# Editing a minibinder against an Acinetobacter DUF4123 protein

The target is a DUF4123 domain-containing protein from Acinetobacter.

Target sequence: MINTDHPYFFINSLLDSESAYSLSKYTYLPDSLSDDRIINTISGEDFSIDYVNSILKSLKEDQELAFHSLVKTKSRKIYHIPMIDFSTSRLDREVYYRLKNFIDYKILSDMTFYSTGNSFHAYSSKLLTHKEWLKFMGSLLLVNPSNSSLKIIDNRWIGHRIMSGFSSLRWSNNSGIYKTLPKKTTFNLL

Starting minibinder: MTGREAFEEALVSGERLTDDELRALFGSEELFYLAKFQANVLADAPPDEIRRIIRRAFDEFERAER

Predicted structure:
Amino acid sequence: MINTDHPYFFINSLLDSESAYSLSKYTYLPDSLSDDRIINTISGEDFSIDYVNSILKSLKEDQELAFHSLVKTKSRKIYHIPMIDFSTSRLDREVYYRLKNFIDYKILSDMTFYSTGNSFHAYSSKLLTHKEWLKFMGSLLLVNPSNSSLKIIDNRWIGHRIMSGFSSLRWSNNSGIYKTLPKKTTFNLL
Amino acid sequence: MTGREAFEEALVSGERLTDDELRALFGSEELFYLAKFQANVLADAPPDEIRRIIRRAFDEFERAER
């Protein structure tokens, strides 16, 4: 059962009742180009905590649940919820400056961060067109410093997401390869 | 006092500013959104770090606008 620290509650606050949202059940295959995800589409009106808890209970032993960036409006326009999959172990001052310098401030302004155990996820409420989403994904590559061993953003995730045409972030902890459910967190600037 | 200075003092003191108050302090949409991001992520930082980070962020923004 998910609690208020789960990213569902950020997404719930921005749901449009007539838009369609997507989740998938998948088996983690880090070096595969195959995307054998089982896609579930749900309207904003039906996208309840009970729905999320139900789909979490339906996961097979080797599966995880992911939430997708794609939003399809009633008029059939396609948008993306901005998402970040980090690879750093700290949301610190270096991360703050890199985000500020490379990502559009409208996207950053309400960005909400989640700990995944070893790293972080983030979501923004600023819906992007497909062209804007590609530009945003490109800007994430620039967040990683060119001359440092420190990797802030997971560039393999960016590659996979662009090739698939949507962002996705894990919402479950079921298969035994992850430490925790995503949990709301803040920056550590000490 | 300038909008930057008022914003800095609010954040250091733990005061929460509304969107309307933030817009009143800054004359541009970009500065408004930057300030929102800063308020969101700097809330629990030590006062000296808040001041250092905010001043650098605004200085870099102003330099880019020239």
């Amino acid at each position: 059962m998910i609690n208020t620290d789960h990213p569902y509650f950020f997404i719930n606050s921005l749901l449009d009742s007539e838009s369609a949202y997507s989740l998938s059940k998948y088996t983690y295959l880090p070096d595969s180009l195959s995307d054998d995800r089982i896609i579930n589409t749900i309207s904003g009106e039906d996208f309840s905590i009970d729905y999320v808890n139900s789909i979490l209970k339906s996961l097979k032993e080797d599966q995880e649940l992911a939430f997708h960036s794609l939003v399809k409006t009633k008029s059939r326009k396609i948008y993306h919820i901005p998402m970040i999959d980090f690879s750093t172990s700290r949301l610190d001052r270096e991360v703050y400056y890199r985000l500020k310098n490379f990502i559009d401030y409208k996207i950053l302004s309400d960005m909400t961060f989640y700990s995944t155990g070893n790293s972080f996820h983030a979501y923004s409420s600023k819906l992007l067109t497909h062209k804007e989403w590609l530009k945003f994904m490109g800007s994430l590559l620039l967040v990683n410093p060119s001359n440092s061993s420190l990797k802030i953003i997971d560039n393999r995730w960016i590659g996979h997401r662009i090739m698939s045409g949507f962002s996705s972030l894990r919402w479950s902890n079921n298969s035994g390869i992850y430490k925790t459910l995503p949990k709301k967190t803040t920056f550590n600037l000490l | 006092m300038t909008g930057r200075e008022a914003f800095e003092e609010a954040l250091v003191s733990g005061e929460r500013l509304t969107d309307d108050e933030l817009r009143a302090l800054f004359g541009s949409e970009e500065l408004f959104y930057l300030a929102k991001f800063q308020a969101n992520v700097l809330a629990d930082a030590p006062p000296d770090e808040i001041r250092r980070i905010i001043r650098r962020a605004f200085d870099e923004f102003e330099r880019a606008e020239r």

Every structure here is a prediction, and every verdict on binding comes from scoring a modelled interface, not from a measurement.

## Helix 3 and the loop that follows

Round 1 makes the edit Y33->H in the binder's helix 3, where the tyrosine rests against the target's Y105, K106 and S109. The variant is a far poorer predicted binder, and the starting design remains the incumbent. No reliable bound arrangement emerges, perhaps because histidine's smaller, more polar ring cannot cover the same surface.

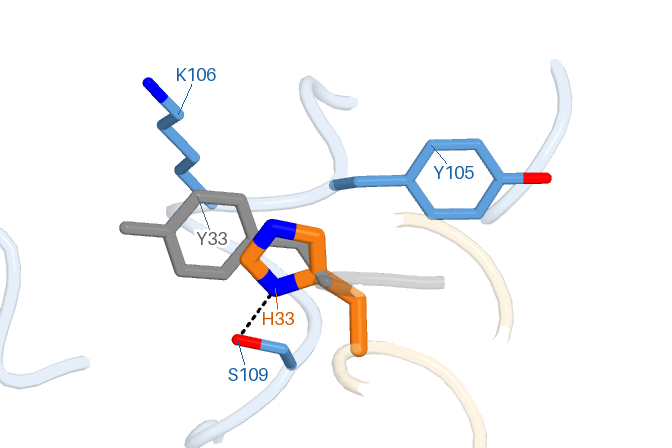
Y33->H beside target Y105, K106 and S109, with the old side chain in gray, the new one in orange and target residues in blue. The close-ups each come from a single predicted structure, whose polar contacts are dashed; a bond that most other predictions lack is treated as absent in the text.

In round 2, A45->S changes a binder loop residue that lies against the target's L189. The two designs are about level by the score, so the incumbent stays. The serine only grazes L189, while the binder's E30 picks up a contact with target Y105. The added hydroxyl seems to find no useful partner.

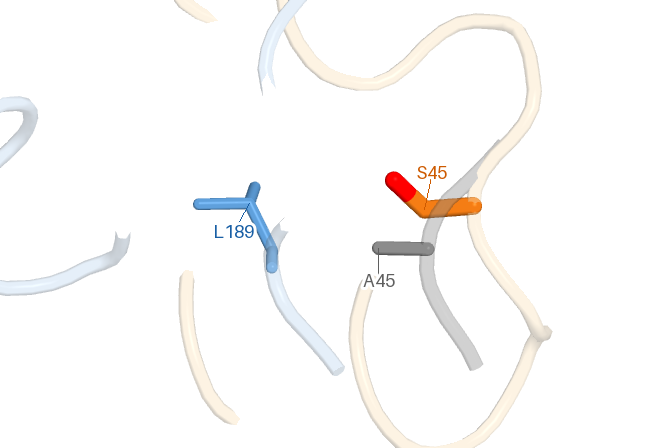
A45->S next to target L189.

Round 3 tries Y33->V, replacing the ring that meets the target's Y105, K106 and S109. This edit is predicted to diminish binding sharply and is dropped. The complex cannot be modelled with confidence. Valine is hydrophobic but short, which suggests that greasiness is no substitute for reach here.

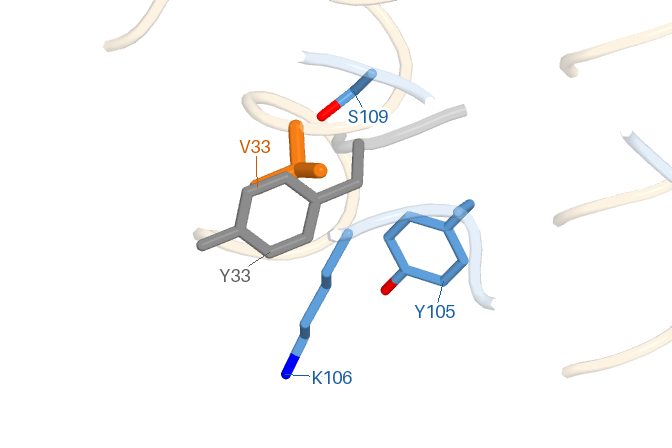
Y33->V with target Y105, K106 and S109.

Round 4 brings K36->R, at a helix 3 lysine that leans on the target's S109. Predicted binding is essentially unchanged, and the lysine stays. Arginine keeps the contact and adds a hydrogen bond to S109. That bond may be worth little on a surface where water can offer the same thing.

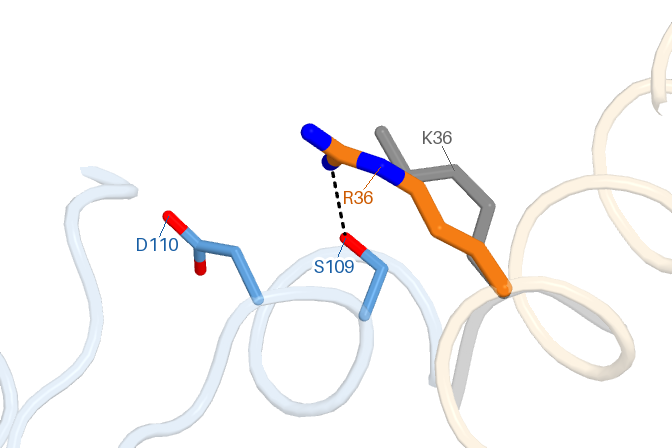
K36->R near target S109 and D110.

## Helices 3 and 4 opposite the target's K100 and S109

The edit in round 5 is E60->R, in the binder's helix 4, where the glutamate forms a salt bridge with target K100. The variant underperforms badly in silico and is set aside. Its placement on the target is uncertain, but the charge reversal offers a likely explanation: it removes an attraction and puts a positive group opposite a lysine.

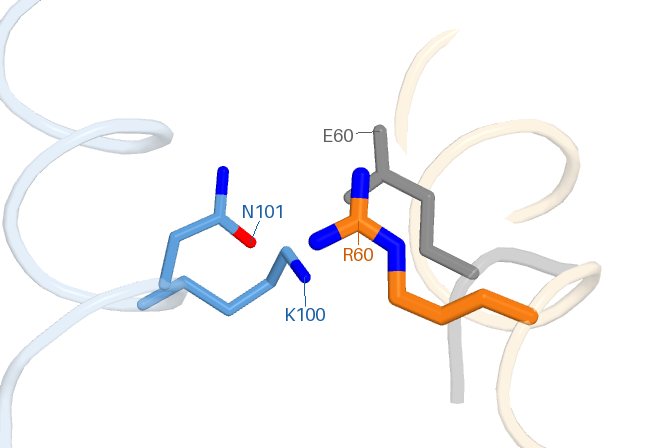
E60->R, overlaid on the earlier design's pose, with target K100 and N101.

Round 6 tests Y33->Q, again at the tyrosine lying across the target's Y105, K106 and S109. The result is inferior by the score, though less drastically than with histidine or valine, and is not kept. Once more there is no trustworthy pose. Glutamine has some length but no ring, and together these substitutions suggest that the site favors a broad aromatic side chain.

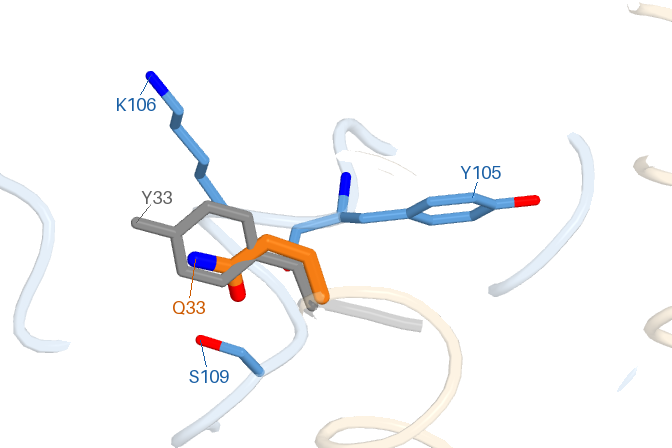
Y33->Q, overlaid on the earlier design's pose, with target Y105, K106 and S109.

In round 7, F37->G removes a helix 3 side chain nestled among the target's Y96, L99, K100 and L108. This is a much poorer predicted binder, so the phenylalanine stays. The prediction settles on no convincing complex. Glycine probably leaves a hydrophobic hollow unfilled, and its flexibility may also loosen the helix.

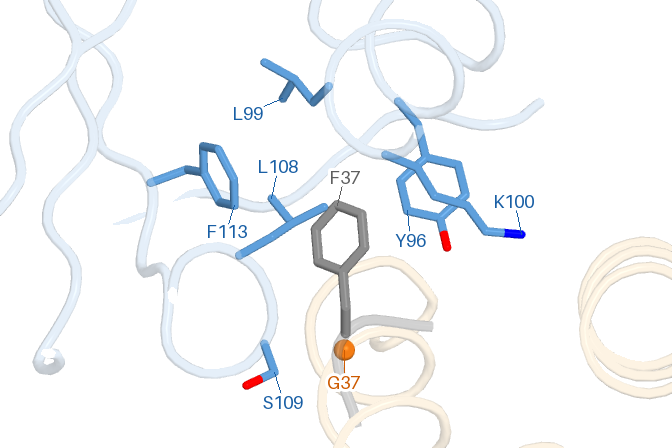
F37->G among target Y96, L99, K100, L108, S109 and F113.

Round 8 makes the edit K36->A, shortening the binder lysine that touches target S109. The variant is far inferior by the score and is discarded. It yields no dependable pose to inspect. Since arginine is tolerated and alanine is not, length, positive charge or both appear to matter.

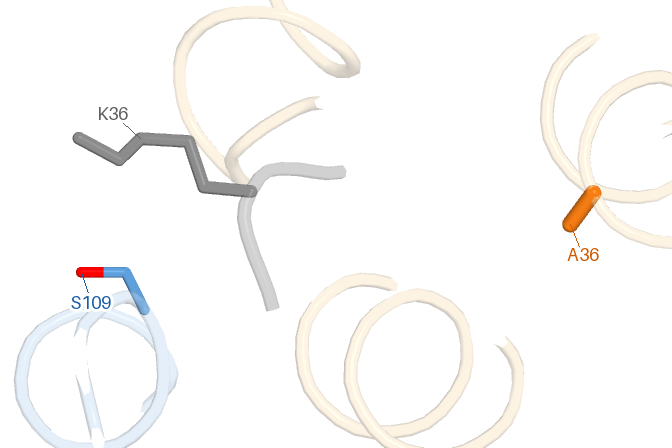
K36->A, overlaid on the earlier design's pose, with target S109.

## The loop and its flanking helices

Round 9 tries A45->N, at the loop alanine beside the target's L189. The edit is predicted to boost binding, and this design becomes the incumbent. Asparagine stays against L189 and also hydrogen bonds to its backbone. Other contacts appear too: binder V41 meets target F113, binder L42 meets target Y96, and binder I53 gains a backbone hydrogen bond with target Y97. The amide plausibly reaches a backbone group that alanine cannot bond to and serine is too short for, helping the neighboring helices settle.

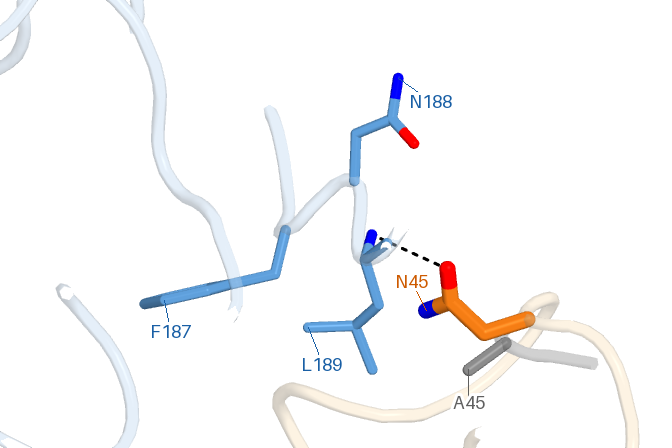
A45->N alongside target F187, N188 and L189.

Round 10 applies L42->A to the new incumbent, whose helix 3 leucine touches both Y96 and L189 of the target. The variant falls far behind in silico and is not carried forward. How it would sit on the target is unclear. The leucine likely acts as a hydrophobic link between the target's helix and its terminal loop, a gap too wide for a methyl group.

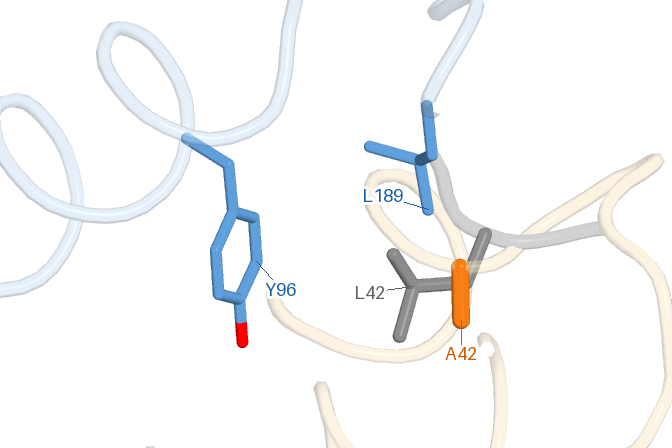
L42->A, overlaid on the earlier design's pose, with target Y96 and L189.

In round 11, E60->A replaces the binder glutamate paired with target K100. Predicted binding drops steeply, and the incumbent holds. No credible docked structure results. Alanine introduces no repulsion, so losing the salt bridge may be damaging enough to explain both this result and the arginine one.

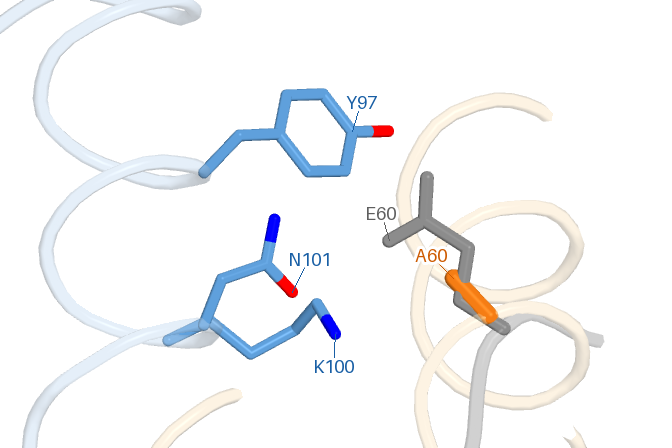
E60->A, overlaid on the earlier design's pose, with target Y97, K100 and N101.

Round 12 turns to Q38->L, in helix 3, where the glutamine lies against target Y96 and hydrogen bonds to it. The design is a far poorer predicted binder and is dropped. The binder shifts position, leaving the leucine just brushing target L189. Binder L34 loses target K100 and Y105, binder K36 trades target S109 for a salt bridge with D110, and binder F37 picks up target S109 and F187. Leucine cannot make the hydrogen bond to Y96, which may be what keeps this helix in register.

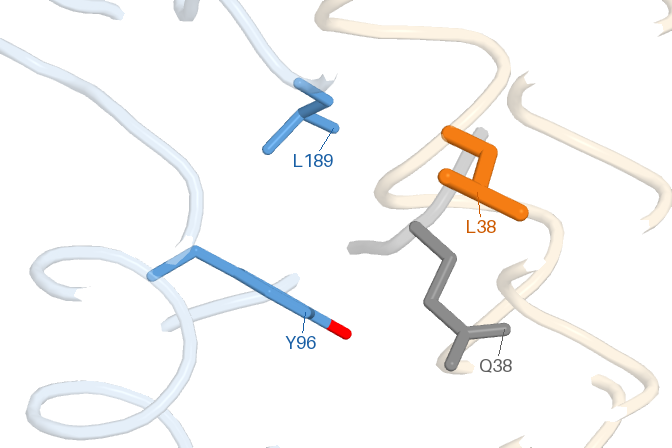
Q38->L with target Y96 and L189.

Round 13 introduces I53->V in helix 4. The isoleucine contacts the target's R93, Y96 and Y97, with a backbone hydrogen bond to Y97. The variant outperforms the incumbent by a wide margin in silico and takes its place. Valine touches the same residues and also target L189, while the hydrogen bond disappears. Being one carbon smaller may let the helix seat more comfortably, though the contacts alone do not account for so large a gain.

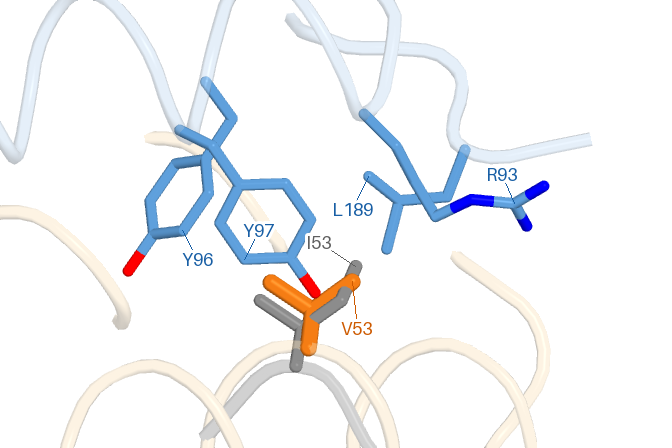
I53->V among target R93, Y96, Y97 and L189.

## The helices facing the target's Y96 and Y105

In round 14, the edit is F61->Y, at a helix 4 ring that rests on target Y105. The score hardly moves, and the incumbent is retained. Tyrosine makes the same contact, so the ring probably does the work while the hydroxyl adds little.

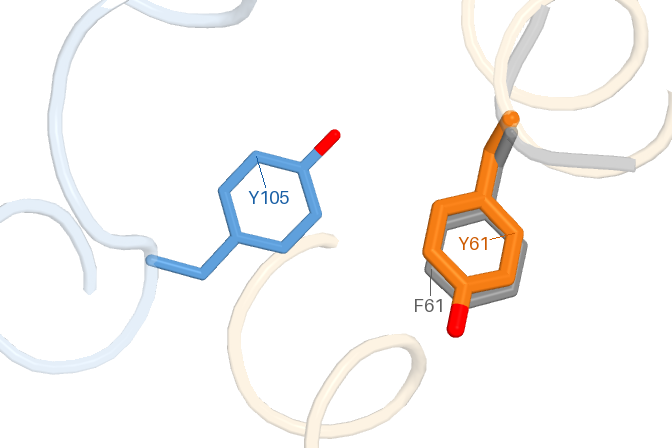
F61->Y beside target Y105.

Round 15 tests F37->Y, where the binder's phenylalanine now sits against the target's Y96, L99, L108 and F113. The variant is inferior by the score and is not adopted. Tyrosine hydrogen bonds to the backbone of target Y96 and touches Y96, K100 and L108, but loses L99 and F113. Accommodating the hydroxyl seems to draw the ring away from those hydrophobic partners. Taken with the glycine result, this points to a site that needs filling with something nonpolar.

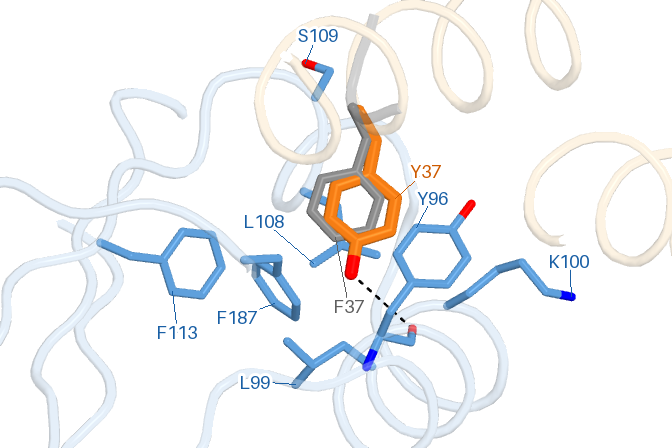
F37->Y among target Y96, L99, K100, L108, S109, F113 and F187.

Round 16 makes the edit Q38->N, at the binder glutamine that both touches and hydrogen bonds to target Y96. This is a better predicted binder, and it becomes the incumbent. Asparagine keeps the hydrogen bond but no longer presses against the tyrosine. Set beside the leucine result, that suggests the polar link is what counts, and that a shorter amide supplies it with less crowding.

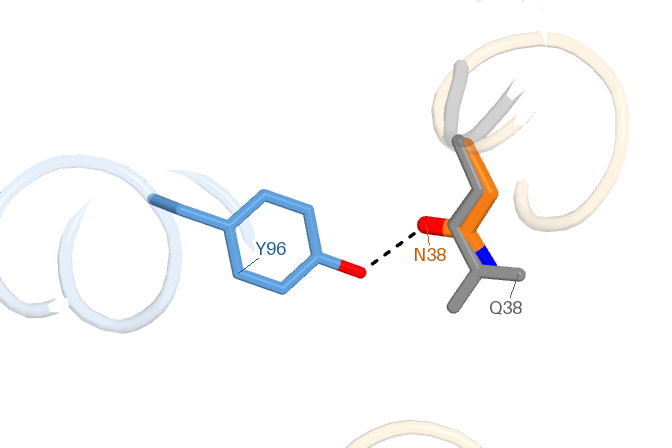
Q38->N next to target Y96.

Round 17 tries E30->M, at a helix 3 glutamate that only skims target Y105. The edit is predicted to diminish binding greatly, so the glutamate stays. Methionine makes equally faint contact, yet binder L34 loses target K100, and binder V41 loses both target F113 and a backbone hydrogen bond with target T186. The local contact does not explain this, although the lost negative charge may influence how the helix sits.

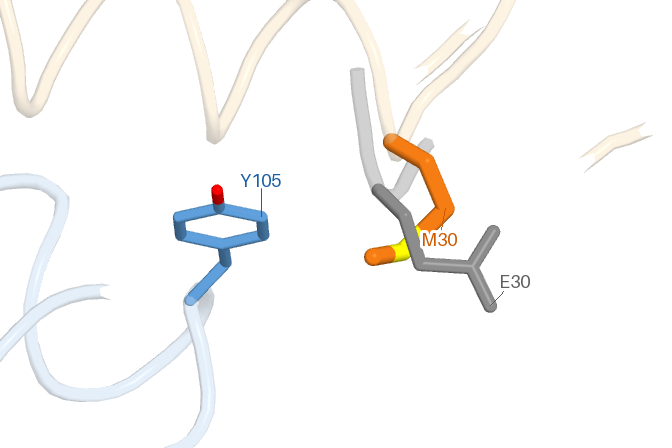
E30->M near target Y105.

Round 18 revisits F61->Y, now with N38 in the binder, at the phenylalanine that lies on target Y105. The variant is on a par with the incumbent in silico, and F61 is kept. The contact with Y105 persists, again suggesting that either ring will serve.

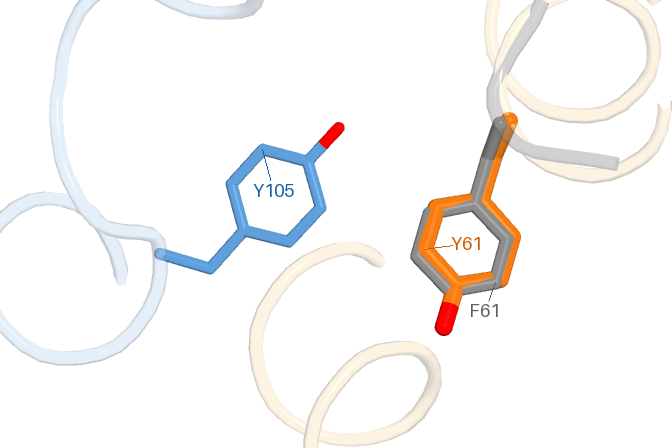
F61->Y with target Y105.

## What this target wants

The best design overall is the one from round 16, carrying A45->N, I53->V and Q38->N. It is a far better predicted binder than the starting design, and its interface is modelled with confidence.

Final sequence: MTGREAFEEALVSGERLTDDELRALFGSEELFYLAKFNANVLADNPPDEIRRVIRRAFDEFERAER

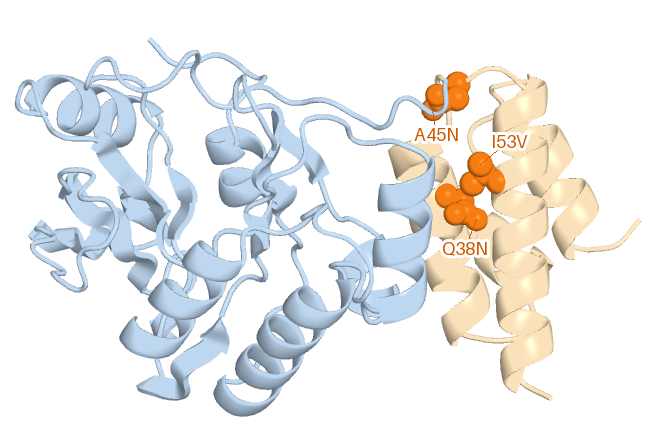
The whole final complex, with the target in pale blue, the binder in pale orange and the side chains that differ from the start as orange spheres.

The predictions favor a hydrophobic center built around the target's Y96. In the binder, that means phenylalanine at 37 to meet target Y96, L108 and F113, leucine at 42 to span target Y96 and L189, and valine in preference to isoleucine at 53. Toward the target's Y105, they favor tyrosine at binder position 33, while 61 accepts phenylalanine or tyrosine.

Around that center, the predictions favor well-placed polar groups. Asparagine at binder position 38 hydrogen bonds to target Y96, and asparagine at 45 reaches the backbone of target F187 and L189 in the final model. Position 60 is best left as a glutamate facing target K100, and 36 as a long, positively charged residue beside target S109.

The edits to avoid, as modelled, are those that shrink binder positions 33, 36, 37 or 42, add a hydroxyl to the ring at 37, remove or reverse the charge at 60, or put a hydrophobic side chain in place of the amide at 38 or the glutamate at 30.